# Designing a minibinder against Neisseria RodA

The target is the rod shape-determining protein RodA from Neisseria.

Target sequence: MLIEENTATAATAITAYHQGVIEAGGEMWTQPIVLKSDTITLMADKKPLELHTGDFFQTASDEVLPEVIIVGTGAKQEFIHPKIIAEAASRGVGLECMNTASACRTLVLLQGEGRSVWAWLWP

Starting minibinder: MSELERLKREMVERGVEEEKPGGLLEAMIEAAVILVRAAEARGRDPEEAVERAARSYFHDPSDRIFVRYLAEVLVRRARERLAQ

Here is the predicted structure of the unmutated complex.
């Protein structure tokens, strides 16, 4: 029997957050990042309010979607367009938007529960 | 005071501010149309779908009663638009 991995891999584990810096995957990140599957990548140069549905979901993709997407908008919560949240929900994906401190705490909890989660985080 | 004006005030009191032209609440109604159609196409409860999406803006457990009320209004408004 395979033992189901119910925590984030070391590559995407968040270990600390303080203003302007996210510690994840054994690295310190001062630029916006995407935590997706087993990878952390730098985000394209855009602000949270510039997000579109296409930033989260590609058309004609066989990609396995997460249960939840967490968006951490920086020091203060910004409110992404409700259409994006609705379109995620129509795909069975819960999209939650909050300040990054809250996002990191939520992400750690969901990863610890073994939930499938992606994250877009602005430090 | 109209129903939507009361909701907007309640949202602002809970720290959910308007960030877009045309208003966040109006955008939420438009989003609820999408959610109602998707839920009905899947044989799922539209009220639960809209409530779950609304919770994405309200992370304090003390807001749960308000979020349920907001979702009920959003579904009603979405259904009115779908009937037109």
């Amino acid at each position: 029997m395979l033992i189901e991995e119910n925590t984030a891999t070391a590559a995407t584990a968040i270990t600390a957050y303080h203003q302007g810096v996210i510690e994840a995957g054994g690295e310190m990140w001062t630029q916006p990042i995407v935590l997706k599957s087993d990878t952390i990548t730098l985000m394209a140069d855009k602000k949270p309010l510039e997000l579109h549905t296409g930033d989260f979901f590609q058309t004609a993709s066989d990609e396995v979607l997460p249960e939840v997407i967490i968006v951490g908008t920086g020091a203060k919560q910004e409110f992404i367009h409700p259409k994006i949240i609705a379109e995620a929900a129509s795909r069975g994906v819960g999209l939650e938007c909050m300040n990054t401190a809250s996002a990191c705490r939520t992400l750690v909890l969901l990863q610890g529960e073994g939930r499938s989660v992606w994250a877009w985080l602005w430090p | 005071m109209s129903e939507l004006e009361r909701l907007k005030r309640e949202m602002v009191e809970r720290g959910v501010e308007e960030e877009k032209p045309g208003g966040l609440l109006e955008a939420m109604i438009e989003a609820a149309v999408i959610l109602v159609r998707a839920a009905e196409a899947r044989g799922r409860d539209p009220e639960e779908a809209v409530e779950r999406a609304a919770r994405s803006y309200f992370h304090d457990p003390s807001d749960r009663i308000f979020v349920r009320y907001l979702a009920e209004v959003l579904v009603r408004r979405a259904r009115e638009r779908l009937a037109q």

All structures and outcomes here are computed predictions, and none has been measured in the lab.

What does p.Ser56Phe, in the binder's third helix, do to the starting design?

Prediction: The variant ranks far worse. Ser56 rests against the target's Ile85, and with phenylalanine there, no reliable complex emerges. The ring probably needs more room than this spot offers.

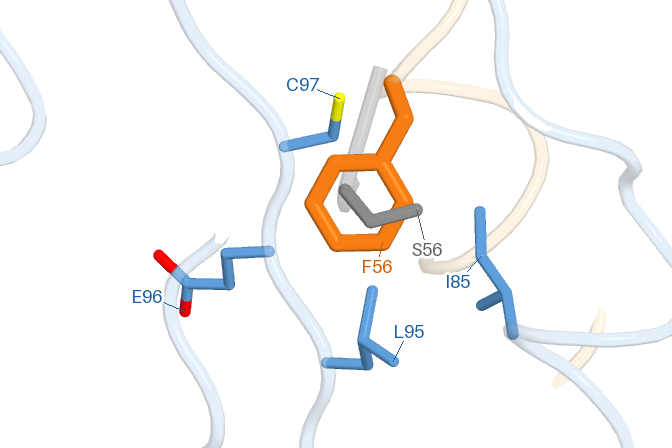
The p.Ser56Phe site, with the old side chain in gray, the new one in orange, and target residues Ile85, Leu95, Glu96 and Cys97 in blue. In every panel, a dashed line is a polar contact in that particular model; the text follows the consensus of the predictions, so the two can differ.

What about p.Glu17Asp, which shortens an acidic side chain in a binder loop?

Prediction: It ranks far better and becomes the current lead. Glu17 only grazes the target's Phe79, and Asp17 has no lasting target contact. Elsewhere, binder Leu24 now meets Phe79, and the backbones of binder Ser56 and Tyr57 gain hydrogen bonds to target Cys97 and Gln77, respectively. The benefit seems indirect, perhaps from a loop that lets the binder settle closer.

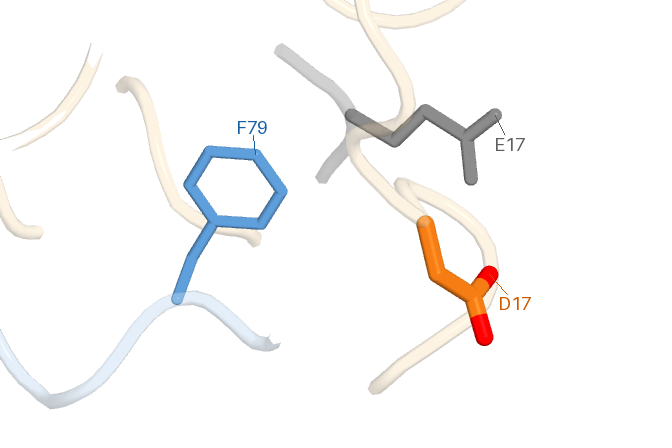
The p.Glu17Asp mutation beside target Phe79.

How does p.Tyr57Arg fare in the third helix?

Prediction: It is expected to diminish binding sharply. Tyr57 lies against target Phe79, Ile80, Pro82 and Ile85, and hydrogen-bonds to Gln77 and the Ile80 backbone. Arginine leaves the binder without a convincing placement, likely because a flexible, charged chain is a poor substitute for a ring on this nonpolar patch.

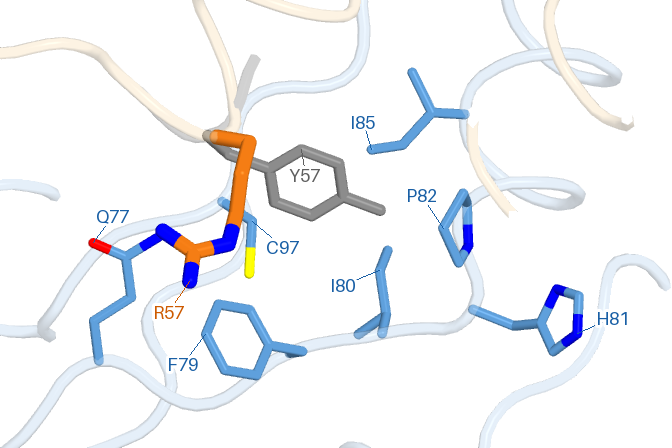
The p.Tyr57Arg mutation among target Phe79, Ile80, Pro82 and Ile85.

What happens when p.Leu35Arg in the second helix joins p.Ala53Ser in the third?

Prediction: The pair ranks far worse. In the current lead, Leu35 touches target Ala86 and Ala53 brushes target Ile85, while the variant has no dependable bound structure. Both mutations add polarity near nonpolar side chains, and either could be responsible.

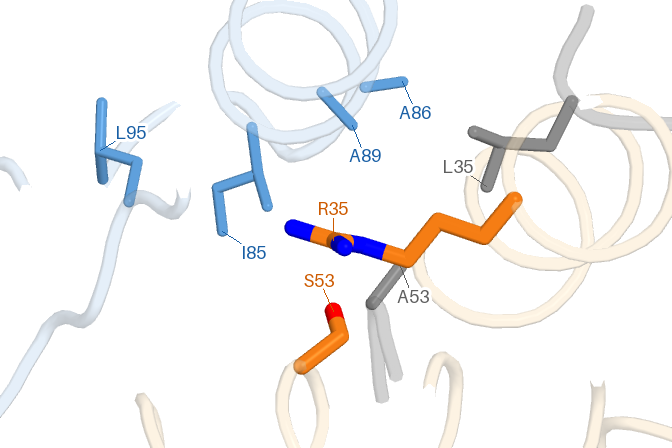
The p.Leu35Arg and p.Ala53Ser mutations with target Ile85, Ala86, Ala89 and Leu95.

How does the binder respond to p.Val16Ser in its first loop?

Prediction: The effect is strongly negative. Val16 sits against target Phe79, and with serine the binder's placement becomes uncertain. A small hydroxyl group probably cannot replace valine's greasy contact with the ring.

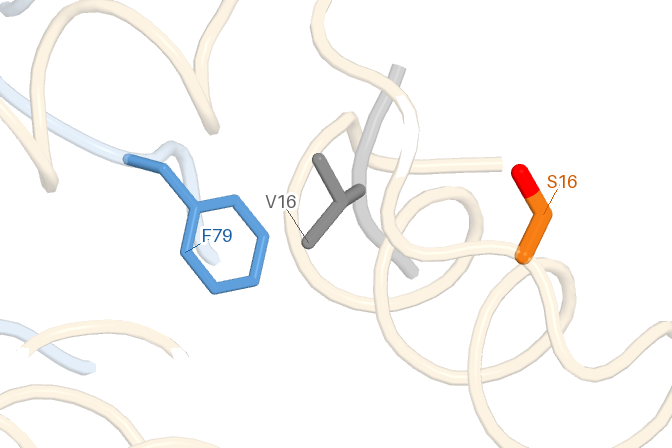
The p.Val16Ser variant overlaid on the earlier design's pose, near target Phe79.

What does p.Leu35Trp do in the second helix?

Prediction: It ranks worse. Leucine contacts target Ala86, whereas tryptophan also reaches Pro82 and Ile85. The contacts do not explain the drop, but they show that touching more of the target need not help.

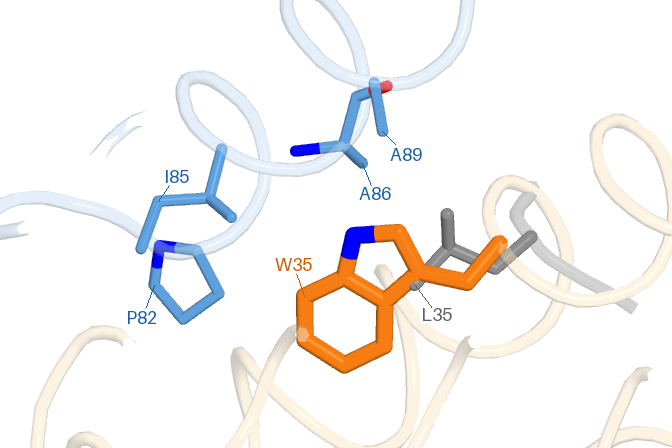
The p.Leu35Trp mutation with target Pro82, Ile85, Ala86 and Ala89.

What comes of pairing p.Ala27Leu in the second helix with p.Tyr57Met?

Prediction: Modelled binding is greatly diminished. Leu27 keeps alanine's contact with target Pro82. Met57 retains much of tyrosine's packing but loses both the contact and the hydrogen bond with target Ile80. Binder Ser56 and His59 pick up target Glu96, to no net benefit. The cost may come from losing Ile80, crowding Pro82, or both.

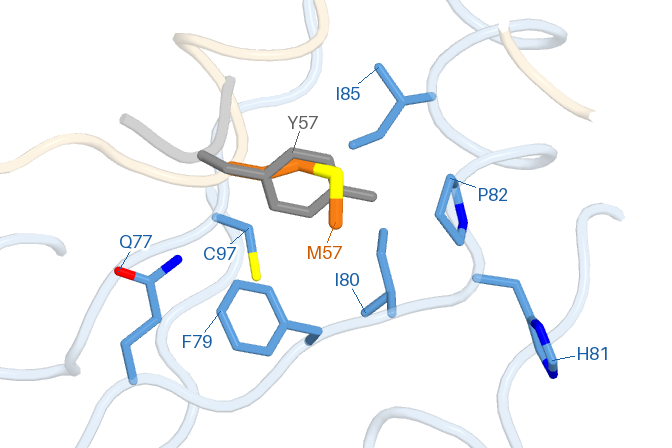
The p.Tyr57Met mutation among target Gln77, Phe79, Ile80, Pro82 and Ile85.

What if two binder residues trade places, through p.Val16Tyr and p.Tyr57Val?

Prediction: The swap ranks far worse and yields no trustworthy complex. Both original residues touch target Phe79, and Tyr57 also bonds to the target's Ile80 backbone. Valine lacks tyrosine's reach and hydroxyl, though this variant cannot separate the two mutations.

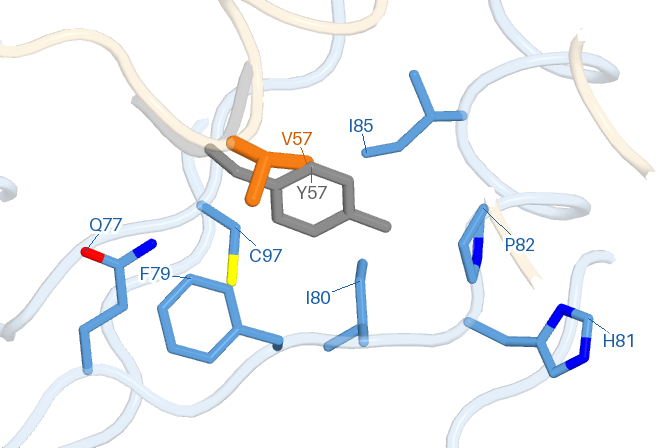
The p.Tyr57Val mutation overlaid on the earlier design's pose, with target Phe79, Ile80, Pro82 and Ile85.

How does p.Ala27Val fare alone?

Prediction: Its effect is large and negative. Ala27 sits against target Pro82, and the valine variant cannot be placed with confidence. Together with the earlier leucine variant, this suggests room for little more than a methyl group.

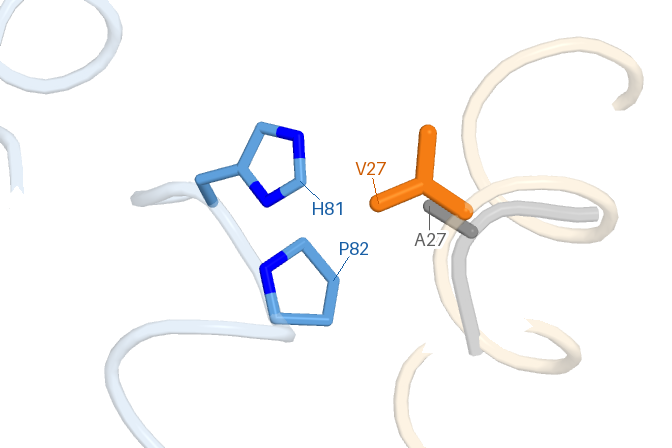
The p.Ala27Val mutation beside target His81 and Pro82.

What about two aromatic residues in the second helix, p.Leu24Phe and p.Ala31Trp?

Prediction: Together they rank far worse. Phe24 keeps leucine's contacts with target Phe79 and Pro82. Trp31 keeps Pro82 and adds target Ala86, while binder Ile34 loses its hold on Ala86. Tryptophan may displace its neighbor, but its role is not isolated.

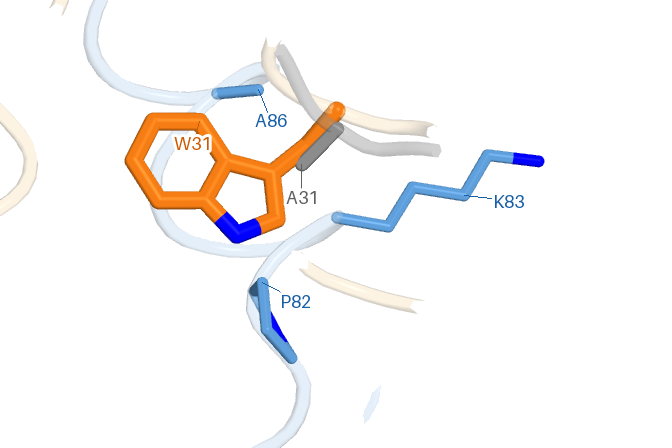
The p.Ala31Trp mutation with target Pro82, Lys83 and Ala86.

What follows from p.Leu35Met, which exchanges one nonpolar side chain for another?

Prediction: It is expected to diminish binding substantially. Methionine still touches target Ala86, but the contacts that arrived with Asp17 disappear, and the backbone of binder Ser56 bonds to target Gln77 instead of Cys97. Leucine's particular shape may help set how the whole binder sits.

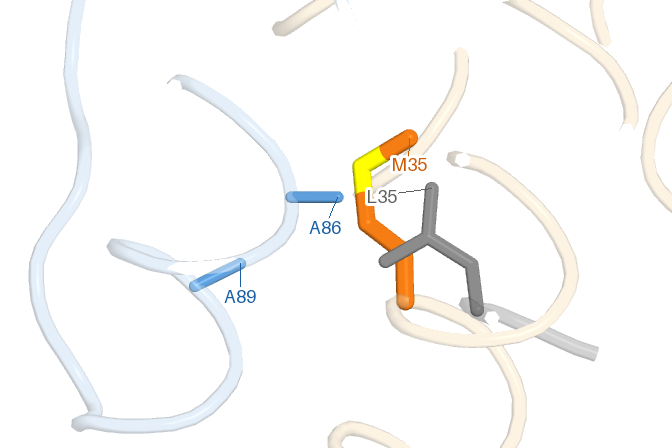
The p.Leu35Met mutation near target Ala86 and Ala89.

What happens when p.Ser56Gly removes a side chain from the third helix?

Prediction: The variant ranks better and becomes the current lead, keeping Asp17. Serine's contact with target Ile85 and its hydrogen bond to the Leu95 backbone are gone, while the backbone-to-backbone bond with target Cys97 remains. Glycine may ease a close backbone approach, which would also fit the result with phenylalanine.

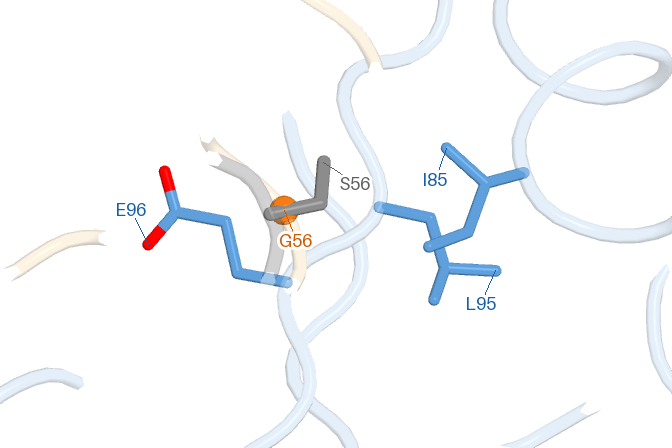
The p.Ser56Gly site with target Ile85, Leu95 and Glu96.

How do p.Leu24Val and the loop mutation p.Phe58Tyr perform together?

Prediction: Their effect is strongly negative. Leu24 spans target Phe79 and Pro82, but the shorter valine only skims Pro82. Binder residue 58 meets Phe79 with either ring. Lost reach at position 24 is a plausible cause, although the added hydroxyl could also matter.

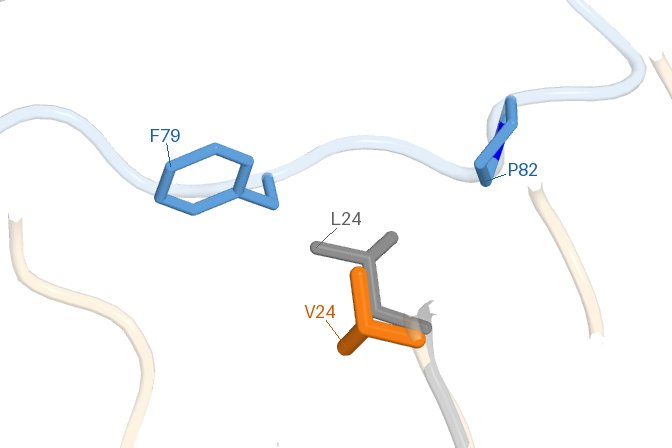
The p.Leu24Val mutation with target Phe79 and Pro82.

What does p.Ala31Tyr do in combination with p.Leu35Trp?

Prediction: This variant ranks far worse. Tyr31 trades target Pro82 for Lys83 and Ala86, Trp35 spreads from Ala86 onto Pro82 and Ile85, and the binder shifts. New contacts include a salt bridge from binder Arg52 to target Glu96, but binder Leu24, Gly56 and Tyr57 lose their links to target Phe79, Cys97 and Gln77, respectively. The combined bulk probably pushes the helix out of position.

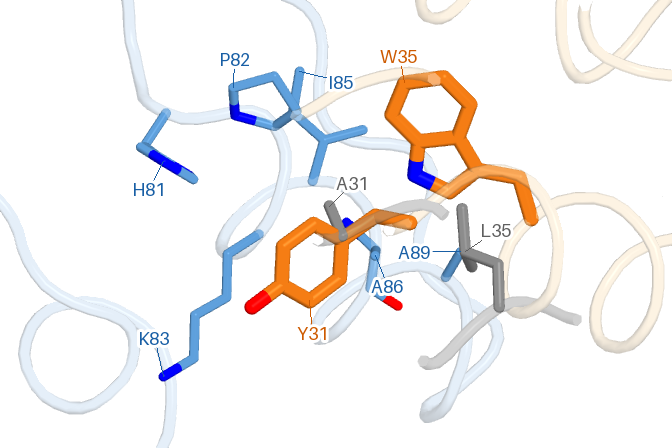
The p.Ala31Tyr and p.Leu35Trp mutations with target Pro82, Lys83, Ile85 and Ala86.

What about p.Leu35Ile with p.His59Pro, in the loop after the third helix?

Prediction: Computed binding is much diminished. Ile35 still meets target Ala86. His59 lies against target Met98 and hydrogen-bonds to the Cys97 backbone, whereas proline, which cannot donate a hydrogen bond, merely brushes Gln77. Binder Gly56 also trades its Cys97 bond for one to Gln77, and binder Leu24 leaves target Phe79. Either mutation may contribute.

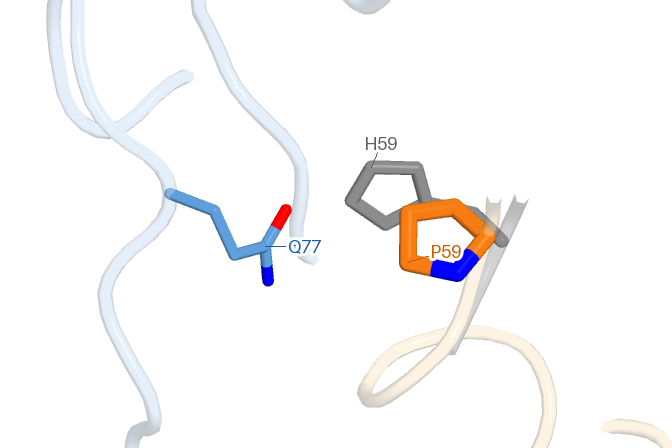
The p.His59Pro mutation near target Gln77, with the old binder overlaid on the new pose.

How does the binder take p.Met11Leu in the first helix and p.Lys20Arg in the second?

Prediction: The pair is expected to boost binding, and both mutations join the current lead. Neither methionine nor leucine at position 11 holds a target contact. Lys20 has none either, but Arg20 lies against target Leu49 and hydrogen-bonds to the Phe79 backbone. Arginine's longer reach and broad hydrogen-bonding tip could explain the gain, though Leu11 may help within the binder.

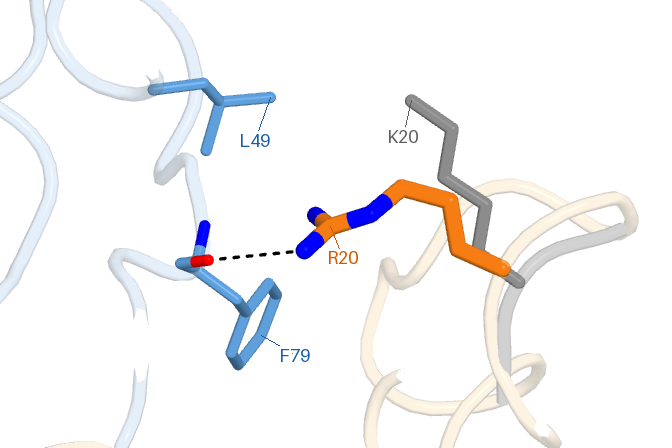
The p.Lys20Arg mutation with target Leu49 and Phe79.

What results from p.Asp17Ile together with p.Leu35Phe?

Prediction: The variant ranks far worse, with no reliable bound arrangement. It replaces both the leucine that meets target Ala86 and the aspartate that helped without a steady contact, so the cause remains open.

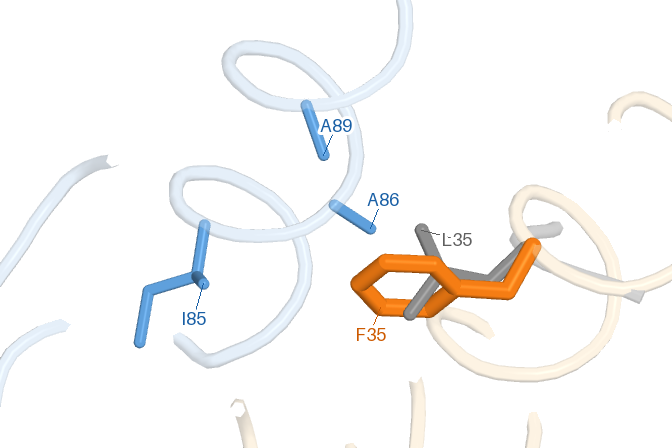
The p.Leu35Phe mutation with target Ile85, Ala86 and Ala89.

The best design overall carries p.Met11Leu, p.Glu17Asp, p.Lys20Arg and p.Ser56Gly. It ranks far better than the start, and its interface is predicted with confidence.

Final sequence: MSELERLKRELVERGVDEERPGGLLEAMIEAAVILVRAAEARGRDPEEAVERAARGYFHDPSDRIFVRYLAEVLVRRARERLAQ

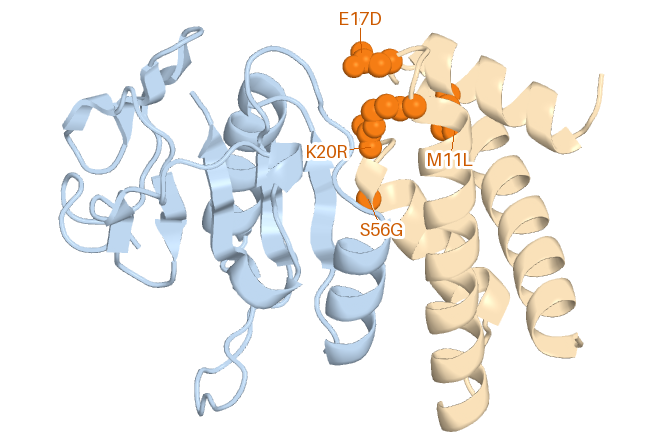
The whole final complex, with the target in pale blue, the binder in pale orange, and side chains that differ from the start as orange spheres.

The predictions favor a closely fitted nonpolar surface over the target's Phe79, Pro82, Ile85 and Ala86. On the binder, Val16, Leu24 and Phe58 gather around Phe79, Met28 and the small Ala27 and Ala31 cover Pro82, and Ile34 and Leu35 meet Ala86. Binder Tyr57 is central, combining ring packing with a hydrogen bond to target Ile80.

They also favor hydrogen bonds to the target's backbone, from binder Gly56 and His59 to Cys97 and possibly from binder Arg20 to Phe79, along with aspartate at binder position 17. They argue against bulk at binder positions 27 and 56, and probably 31, against serine at 16, and against replacing Tyr57 or Leu35, even when the replacement touches more of the target.